Tuning an antibody against methionine-tRNA ligase

The target is methionine-tRNA ligase, the enzyme that attaches methionine to its tRNA, and the sequence here may be just one domain of it. The site spans several strands and loops, with both charged and nonpolar side chains.

Target sequence: MPLPEINLEDFQKIDLRVGEILAVERLEGTNKLLVLQVNLGDEERTLVAGLAPYYSPEEMVGKKIIVLANLKPANIRGIKSQGMLLAADDGQGTVSFLTLNRDMPPGSKVR

Starting antibody, heavy and light variable domains: VH: QVQLQQSGAELSKPGASVKMSCKASGYTSPIQQFHWIKQRPGQGLEWIGYILAYSGQTEYNQNFKDKATLTADKSSSTAYMELSSLTSEDSAVYYCARLKHSLDYWGQGTTLTVSS VL: DIQLTQSPSSLAVSAGDNVTMSCKSSQSLKERFDDANSLAWYQQKPGQSPKLLIYWGYTRYSGVPDRFTGSGSGTDFTLTISRVQVEDLAIYYCHQAYGTNTFGGGTKLEIK

Computed backbone of the complex, before any changes:
């Protein structure tokens, strides 16, 4: 079943921004969690993402990502995560985070 | 090998402010989350708040949001807590602790005595 | 706010006894992304800083003897100490990091 339709106004409540990954660390003792330091232009944030099975920290540093910036913060294993990295999931064990086909500055709005 | 060295004991008067420090050494993680915990004599542990040193992001226990101010200097791996408008209720040992799995590493504590 | 209620507030046992103490949470501490619970146990001996014993509900911290066991899930958590030794004299605190952090009130263990 597809999700119900939404109005444009509902989508406009979502604050999506370009982020730049500054640092990445595996959360030791977990199978899936990476802790990210992310530049959003005028601020830096900590995000926790379930990307450890798919990405090494080394390959992620410097990459541009798409961040849901107005998600309510969540504590994940005691670490406050201030937003969410967007990723595609094929349902078959492959996950790929979203990026830009042409470079944009951190903090750029996504619409 | 991670060590948290807290600043020395403080003797203060009511109404004053005090700023104490917590310096981490032996640290290898690029992301640092420092917690502060209060313990009055003969009492339990009371969580004050934390700061993420890289971002400056904080969260406070509601009871301390007008009492404590957390700051950090990521270049020196040092977290600071300032307590304002001191009263005798603020006399306590104050611990810093660092998150890894939970509060894995604790400082030795800073004793604050507020006397009239 | 998430409240943690520890019981009993104190207990006295003989060396060699097994002891159990409880930590009950006002709401579930189960992590959204896996089966872990954001609950930890700390030991504080007289005159010392607290020390981490158990994290994520039941994972024993490095160097902690295997006679210390964490169990439970959701809202009800237990710390068990097998064959209690004299050096286990301490106050034991539970702590949650699921939300705004809180500590339980502590359980004082005495060796008679």
């Amino acid at each position: 079943m597809p999700l119900p339709e939404i109005n444009l106004e509902d989508f406009q409540k979502i604050d999506l921004r370009v982020g730049e990954i500054l640092a990445v660390e595996r959360l030791e003792g977990t199978n899936k969690l990476l802790v990210l330091q992310v530049n959003l232009g005028d601020e830096e944030r900590t995000l926790v993402a379930g990307l450890a099975p798919y990405y090494s920290p080394e390959e992620m540093v410097g990459k541009k990502i798409i961040v849901l910036a107005n998600l309510k913060p969540a504590n994940i294993r005691g670490i406050k995560s201030q937003g969410m990295l967007l990723a595609a999931d094929d349902g078959q064990g492959t996950v790929s985070f979203l990026t830009l086909n042409r470079d944009m500055p951190p903090g750029s709005k996504v619409r | 090998q991670v060590q948290l060295q807290q600043s020395g004991a403080e003797l203060s008067k009511p109404g004053a402010s005090v700023k104490m420090s917590c310096k981490a050494s032996g640290y290898t993680s690029p992301i640092q989350q420092f917690h502060w915990i209060k313990q009055r004599p003969g009492q339990g542990l009371e969580w004050i708040g934390y700061i993420l040193a890289y971002s400056g992001q904080t969260e406070y226990n509601q009871n301390f949001k007008d009492k404590a101010t957390l700051t950090a200097d990521k270049s020196s791996s040092t977290a600071y807590m300032e307590l304002s408008s001191l009263t005798s209720e603020d006399s306590a040992v104050y611990y810093c602790a660092r998150l890894k799995h939970s509060l894995d590493y604790w400082g030795q504590g800073t004793t604050l005595t507020v006397s009239s | 706010d998430i409240q943690l209620t520890q019981s009993p507030s104190s207990l006295a046992v003989s060396a060699g006894d097994n002891v159990t103490m409880s930590c009950k949470s006002s709401q579930s501490l189960k992590e959204r992304f896996d089966d872990a619970n954001s609950l930890a146990w700390y030991q504080q001996k007289p005159g010392q800083s607290p020390k981490l014993l158990i994290y994520w509900g039941y994972t024993r911290y490095s160097g902690v003897p295997d006679r210390f066991t964490g169990s439970g899930s959701g809202t009800d958590f237990t710390l068990t100490i097998s064959r209690v030794q004299v050096e286990d004299l301490a106050i034991y605190y539970c702590h949650q990091a699921y939300g705004t952090n809180t500590f339980g009130g502590g359980t004082k263990l005495e060796i008679k």

Numbering is sequential along each chain rather than following an antibody scheme. Antibody residues are marked heavy or light. All structures and outcomes come from computer prediction, with nothing measured. Each mutant is made from the running best and compared with it.

What does heavy Ser55Asn do? Predicted binding stays about the same. In CDR-H2, serine only grazes target Glu44, while the longer asparagine hydrogen-bonds to that residue's backbone and to target Gln82. The new bonds bring no clear benefit, and the starting design remains the running best.

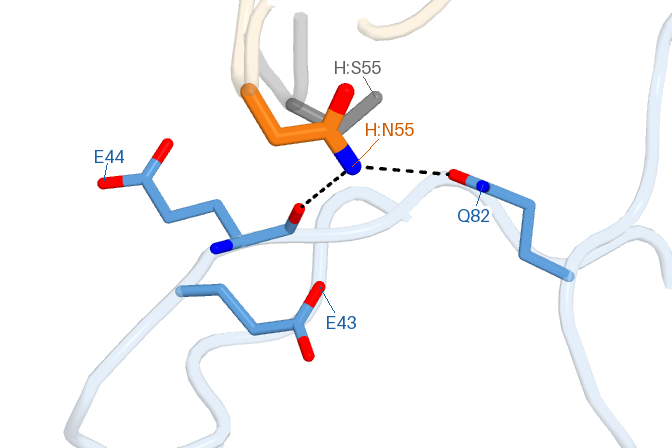
Heavy Ser55Asn near target Glu43, Glu44 and Gln82, with the old binder laid onto the new pose, the old side chain gray, the new one orange and target residues blue. Here and below, any dashes link polar atoms that lie close in one sampled model; the discussion ignores those that don't recur across predictions.

How does light Asp34Val + light Tyr98Phe fare? Computed binding goes down sharply, and the edits are dropped. Beforehand, light Asp34 in CDR-L1 forms a salt bridge with target Arg77, and the backbone of light Tyr98 in CDR-L3 hydrogen-bonds to target Asn75. The mutant cannot be placed reliably. Valine cannot pair with a charge, which may be the problem, but neither edit is tested alone.

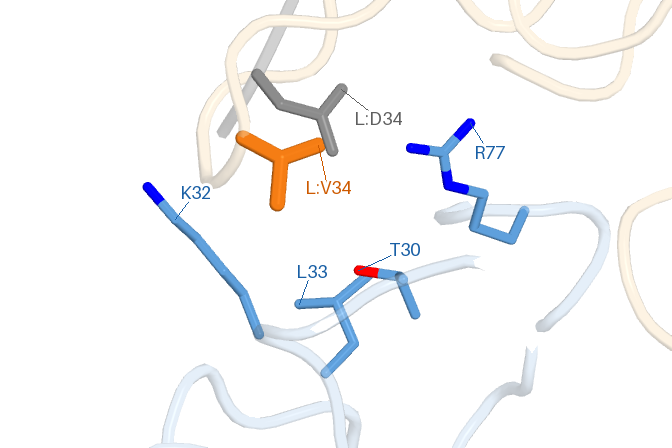
Light Asp34Val with target Thr30, Lys32, Leu33 and Arg77.

What happens with heavy Pro30Ile? Predicted binding is stronger, making this the running best. Proline in CDR-H1 rests against target Ala23 and Glu25. Isoleucine keeps those contacts, extends to target Val24, Val35 and Leu36, and makes a backbone hydrogen bond to Glu25. It probably helps by covering more nonpolar surface and by supplying the backbone NH that proline lacks.

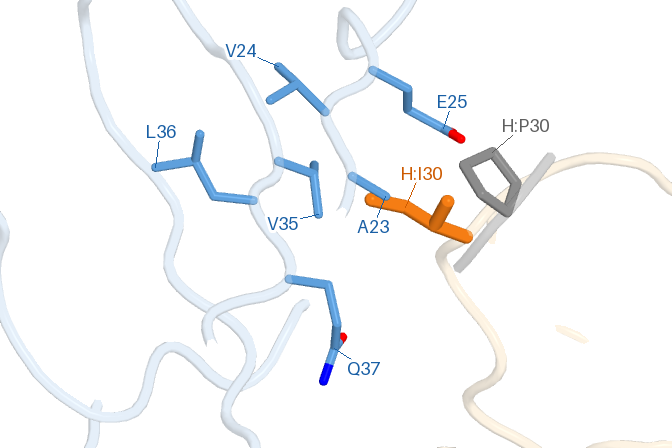
Heavy Pro30Ile beside target Ala23, Val24, Glu25, Val35, Leu36 and Gln37.

What comes of light Glu31Trp + light Trp56Tyr? Predicted binding is far weaker, so neither edit is kept. Light Glu31 in CDR-L1 lies against target Arg77 and hydrogen-bonds to its backbone, while light Trp56 in CDR-L2 covers target Leu27, Gly29, Thr30 and Arg77. No dependable complex emerges for the mutant. Replacing an acid with a bulky ring, shrinking the other ring, or both could upset the fit around the arginine.

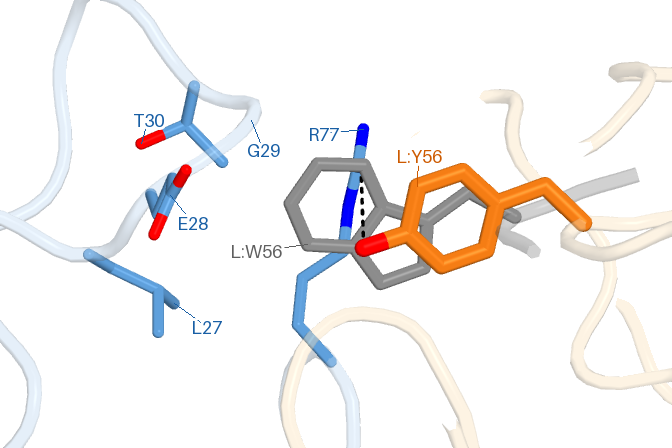
Light Trp56Tyr with target Leu27, Glu28, Gly29, Thr30 and Arg77.

What is the effect of heavy Ile30Leu? Computed binding hardly moves. Leucine keeps the backbone hydrogen bond to target Glu25 and most of the packing, though it misses target Leu36, and heavy His101 loses its bond to the backbone of target Glu28. The patch seems to accept either nonpolar shape. Isoleucine stays.

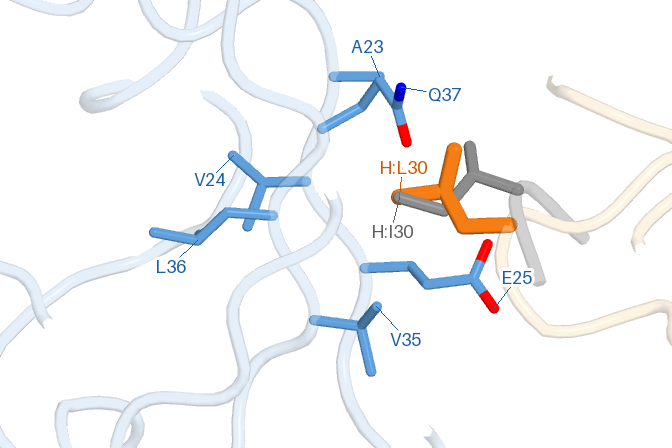
Heavy Ile30Leu beside target Ala23, Val24, Glu25, Val35, Leu36 and Gln37.

How does heavy Ile31Ser + light Ser38Thr compare? Computed binding goes up, and both edits join the running best. In CDR-H1, the smaller serine keeps contact with target Val35 but gives up target Ile79. In CDR-L1, threonine's extra methyl group accompanies firmer contact with target Arg77, which serine only skims.

Elsewhere, heavy Ile30 trades target Leu36 for packing and a backbone hydrogen bond with target Gln37, and light Glu31 gains a salt bridge to Arg77. Heavy Gln33 and heavy Tyr50 lose contacts with target Lys80. The antibody may be settling into a better position, though neither edit can be credited separately.

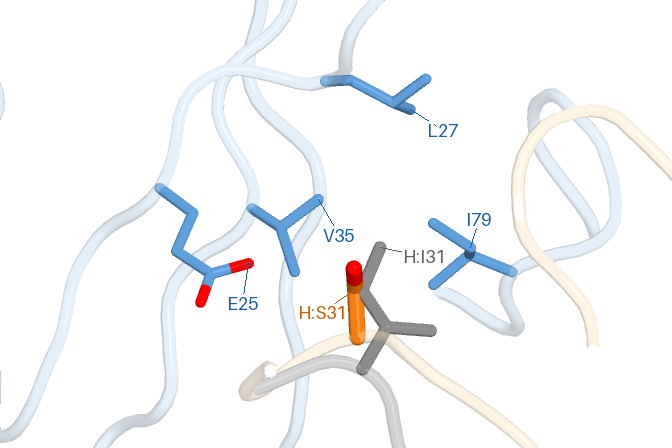
Heavy Ile31Ser with target Glu25, Leu27, Val35 and Ile79.

What follows from heavy Lys100Arg + light Gly99Glu? Predicted binding is weaker, and the pair is discarded. Arginine in CDR-H3 preserves lysine's salt bridge with target Glu28. In CDR-L3, however, glycine's backbone hydrogen bond to target Asn75 gives way to a glancing contact, and heavy Glu59 loses its salt bridge with target Lys80. The light loop may need glycine's small size or flexibility, although the arginine could contribute too.

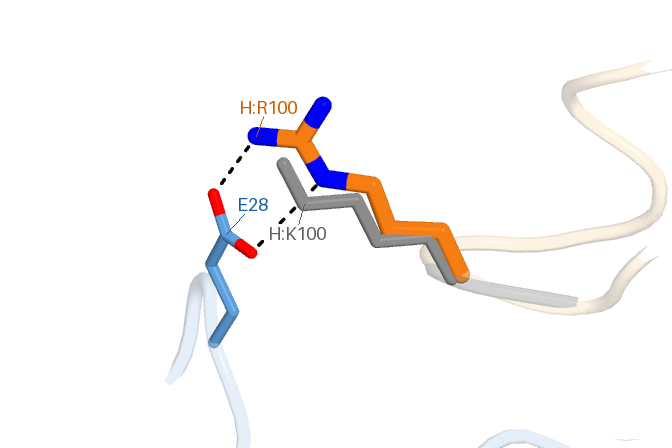
Heavy Lys100Arg with target Glu28.

What does heavy Gln57Glu + light Phe33Arg do? There is little change in computed binding, and the running best stands. Glutamate in CDR-H2 turns a marginal contact with target Lys80 into a salt bridge. In CDR-L1, phenylalanine sits against target Ile76, which arginine merely brushes. Light Glu31 loses its hold on target Arg77, while light Asp34 moves against Ile76 and Arg77. Gains and losses may cancel.

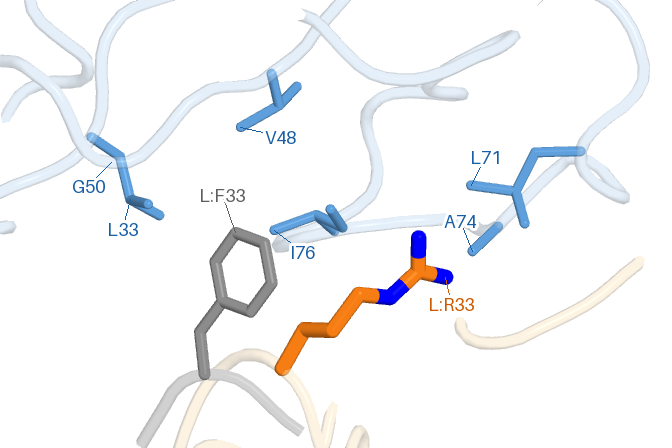
Light Phe33Arg among target Leu33, Val48, Gly50, Leu71, Ala74 and Ile76.

How does heavy Ser29Glu + light Glu31Arg turn out? Computed binding goes down steeply, with no trustworthy placement of the mutant, and both edits are rejected. Heavy Ser29 in CDR-H1 normally hydrogen-bonds to target Glu25, and light Glu31 pairs with target Arg77. Each edit puts a charge next to a like charge, so repulsion at either spot is a plausible cause.

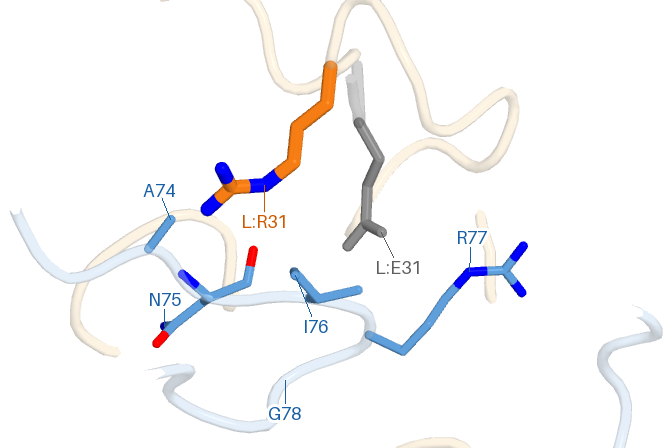
Light Glu31Arg near target Asn75, Ile76 and Arg77, with the variant laid onto the earlier design's pose.

What happens with heavy Ser55Asn + light Tyr98His? Predicted binding is stronger, and this mutant becomes the running best. Heavy Ser55 has no stable contact here, and asparagine only edges up to target Gln37, Glu44 and Thr46. Histidine loses tyrosine's backbone hydrogen bond to target Asn75, and light Ala36 leaves target Arg77. These contacts do not explain the gain. Asparagine alone makes little difference in the starting design, which hints at histidine or the combination, but the background has changed.

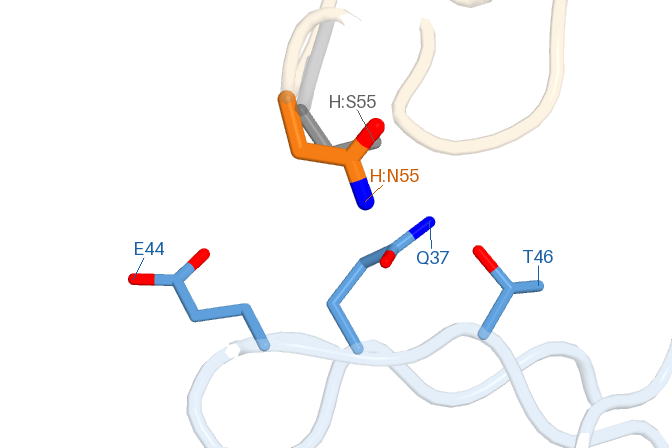
Heavy Ser55Asn with target Gln37, Glu44 and Thr46.

What is the effect of heavy Ile30Thr? Predicted binding is much weaker, and isoleucine is retained. It spans target Ala23, Val24, Glu25, Val35 and Gln37, with backbone hydrogen bonds to Glu25 and Gln37, whereas the threonine mutant yields no reliable structure of the complex. Proline, isoleucine and leucine are all nonpolar, so threonine's hydroxyl probably suits this patch poorly.

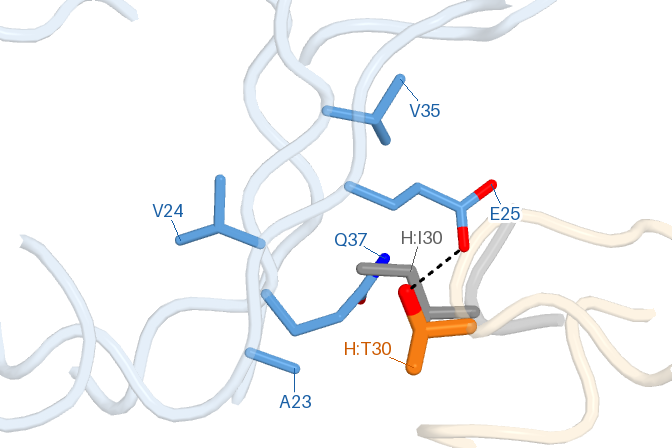
Heavy Ile30Thr beside target Ala23, Val24, Glu25, Val35 and Gln37.

What comes of heavy Leu52Asp + light Ala97Gly? Computed binding holds roughly level, so neither is adopted. Leucine in CDR-H2 skims target Gln37 and Thr46, and aspartate skims only Thr46. In CDR-L3, glycine keeps alanine's backbone hydrogen bond to target Asn75, which suggests that the methyl group is dispensable. Heavy Asn55 gains hydrogen bonds to Gln37 and Thr46 without evident benefit.

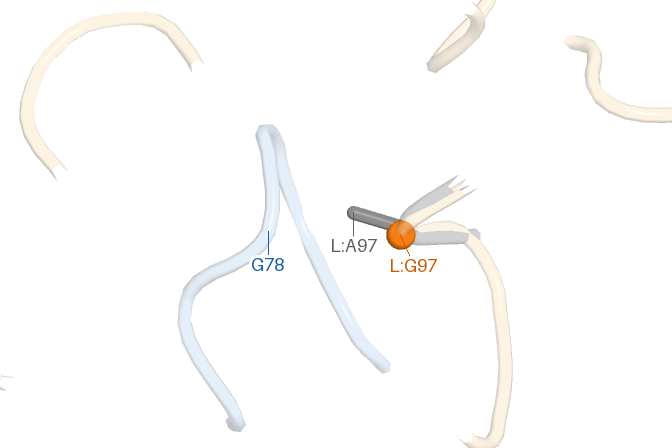
Light Ala97Gly with target Gly78.

How does heavy Ser31Asn + light His98Phe compare? Computed binding goes down, leaving the running best in place. Asparagine touches target Ile79 instead of serine's partner, target Val35. Phenylalanine restores the backbone hydrogen bond to target Asn75, heavy Asn55 bonds to target Gln37, and light Ala36 returns to target Arg77. The added contacts do not account for a decline. Both edits partly undo earlier changes toward smaller side chains, so bulk at either position may matter.

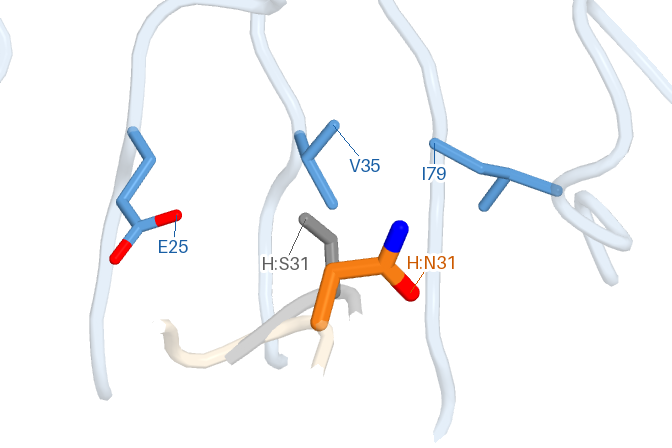
Heavy Ser31Asn with target Glu25, Val35 and Ile79.

What follows from heavy Gln33Leu + light Phe33Asp? Predicted binding is far weaker, and the edits are set aside. Leucine in CDR-H1 cannot make glutamine's hydrogen bond to the backbone of target Gly78. Aspartate abandons phenylalanine's contacts with target Leu33 and Ile76, only grazing target Lys32. Light Glu31 loses Ile76 and its salt bridge to target Arg77, and light Ala97 loses its bond to target Asn75. New hydrogen bonds from heavy Asn55 and heavy Gln57 do not compensate. Since the mutant with arginine at light 33 holds level, losing the ring may not be the whole explanation.

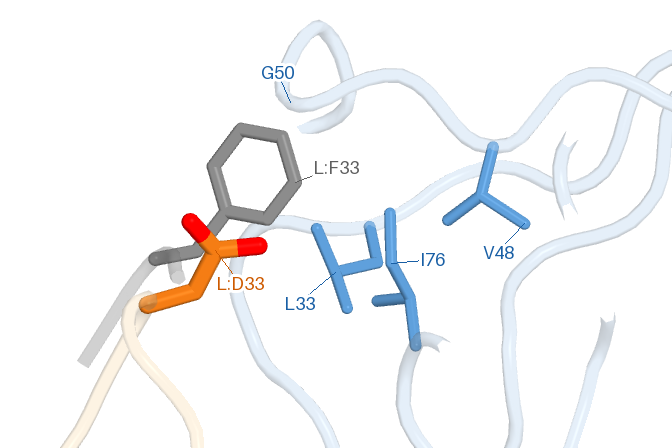
Light Phe33Asp with target Leu33, Val48, Gly50 and Ile76.

What does heavy Ala53Leu + light Gly57Ala do? Predicted binding is essentially unchanged, and neither edit is kept. These positions, in CDR-H2 and CDR-L2, make no lasting target contact before or after. Heavy Tyr54 gains contact with target Ala23 and light Glu31 loses its salt bridge to target Arg77, with no clear net effect.

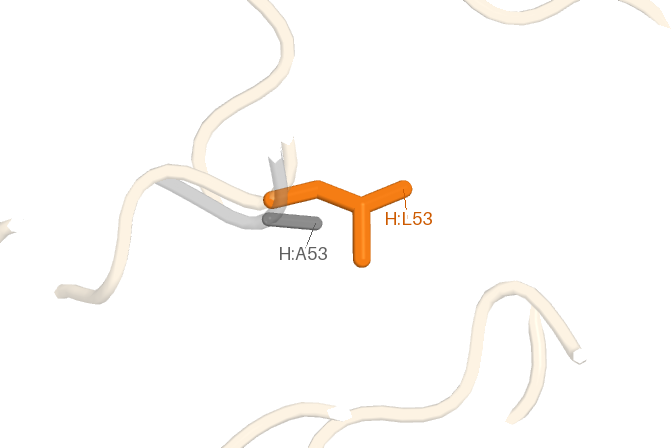
Heavy Ala53Leu, with no target residue close enough to draw.

How does light Thr59Asn fare? Computed binding stays where it is, as does the running best. Neither side chain at this CDR-L2 position engages the target, which probably explains why swapping one small polar residue for another matters little.

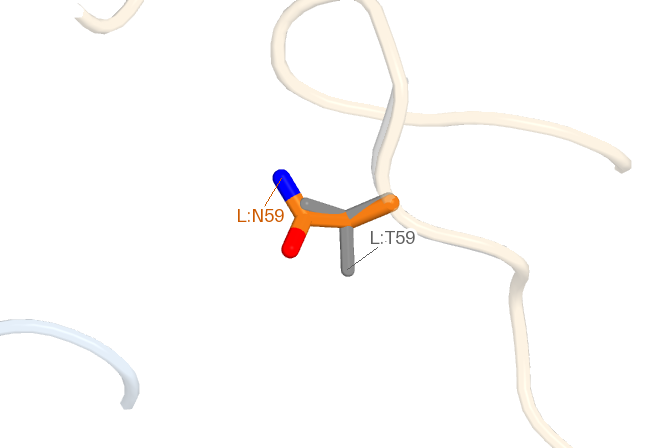
Light Thr59Asn, with no target residue near enough to show.

What happens with light Thr100Gly? Predicted binding is about the same, and the edit is not carried forward. Threonine and glycine in CDR-L3 both make only slight contact with target Asn75. Neighboring light Gly99 loses its backbone hydrogen bond to Asn75, so that bond alone appears not to be essential.

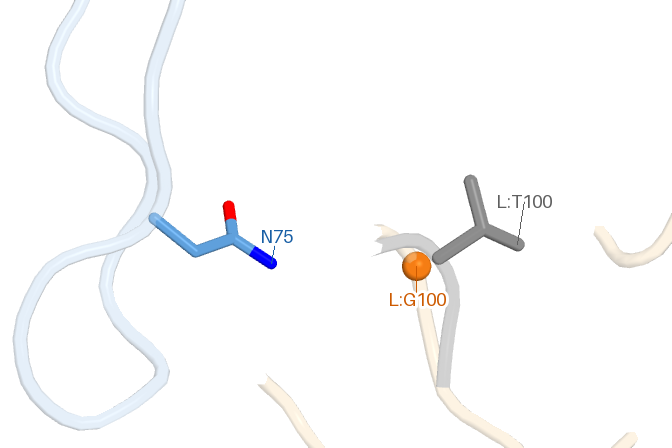
Light Thr100Gly with target Asn75.

The overall best design carries heavy Pro30Ile + heavy Ile31Ser + heavy Ser55Asn + light Ser38Thr + light Tyr98His. Its predicted binding is far stronger than the starting design's, and its interface is modelled with confidence.

Final sequence: VH: QVQLQQSGAELSKPGASVKMSCKASGYTSISQQFHWIKQRPGQGLEWIGYILAYNGQTEYNQNFKDKATLTADKSSSTAYMELSSLTSEDSAVYYCARLKHSLDYWGQGTTLTVSS VL: DIQLTQSPSSLAVSAGDNVTMSCKSSQSLKERFDDANTLAWYQQKPGQSPKLLIYWGYTRYSGVPDRFTGSGSGTDFTLTISRVQVEDLAIYYCHQAHGTNTFGGGTKLEIK

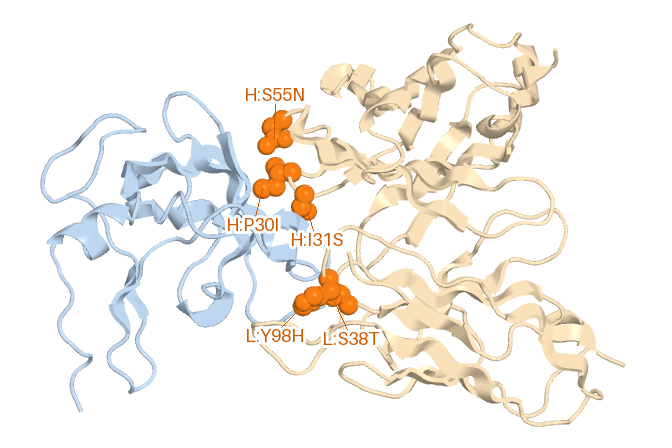
The whole final complex, with the target pale blue, the binder pale orange and side chains that differ from the start as orange spheres.

The predictions favor a binder that holds two regions of this target. On the strand surface around target Ala23, Val24 and Val35, they favor isoleucine or leucine at heavy 30, with its backbone bonded to target Glu25. Small serines flank it at heavy 29 and 31. Around target Ile76 and Arg77, they favor acids at light 31 and 34, with packing from light Phe33, Thr38 and Trp56. Heavy Gln33 bonds to the backbone of target Gly78, heavy Lys100 supplies a positive charge for target Glu28, and the CDR-L3 backbone meets target Asn75, with histidine at light 98 and glycine at light 99. Most of these preferences come from paired edits or modelled contacts, so they are less certain than the one at heavy 30.

The predictions argue against threonine at heavy 30 and, more tentatively, against like charges facing target Glu25 or Arg77, removing the acids around Arg77, or combining leucine at heavy 33 with aspartate at light 33. Extra hydrogen bonds from CDR-H2 and edits that never reach the target show little computed benefit on their own.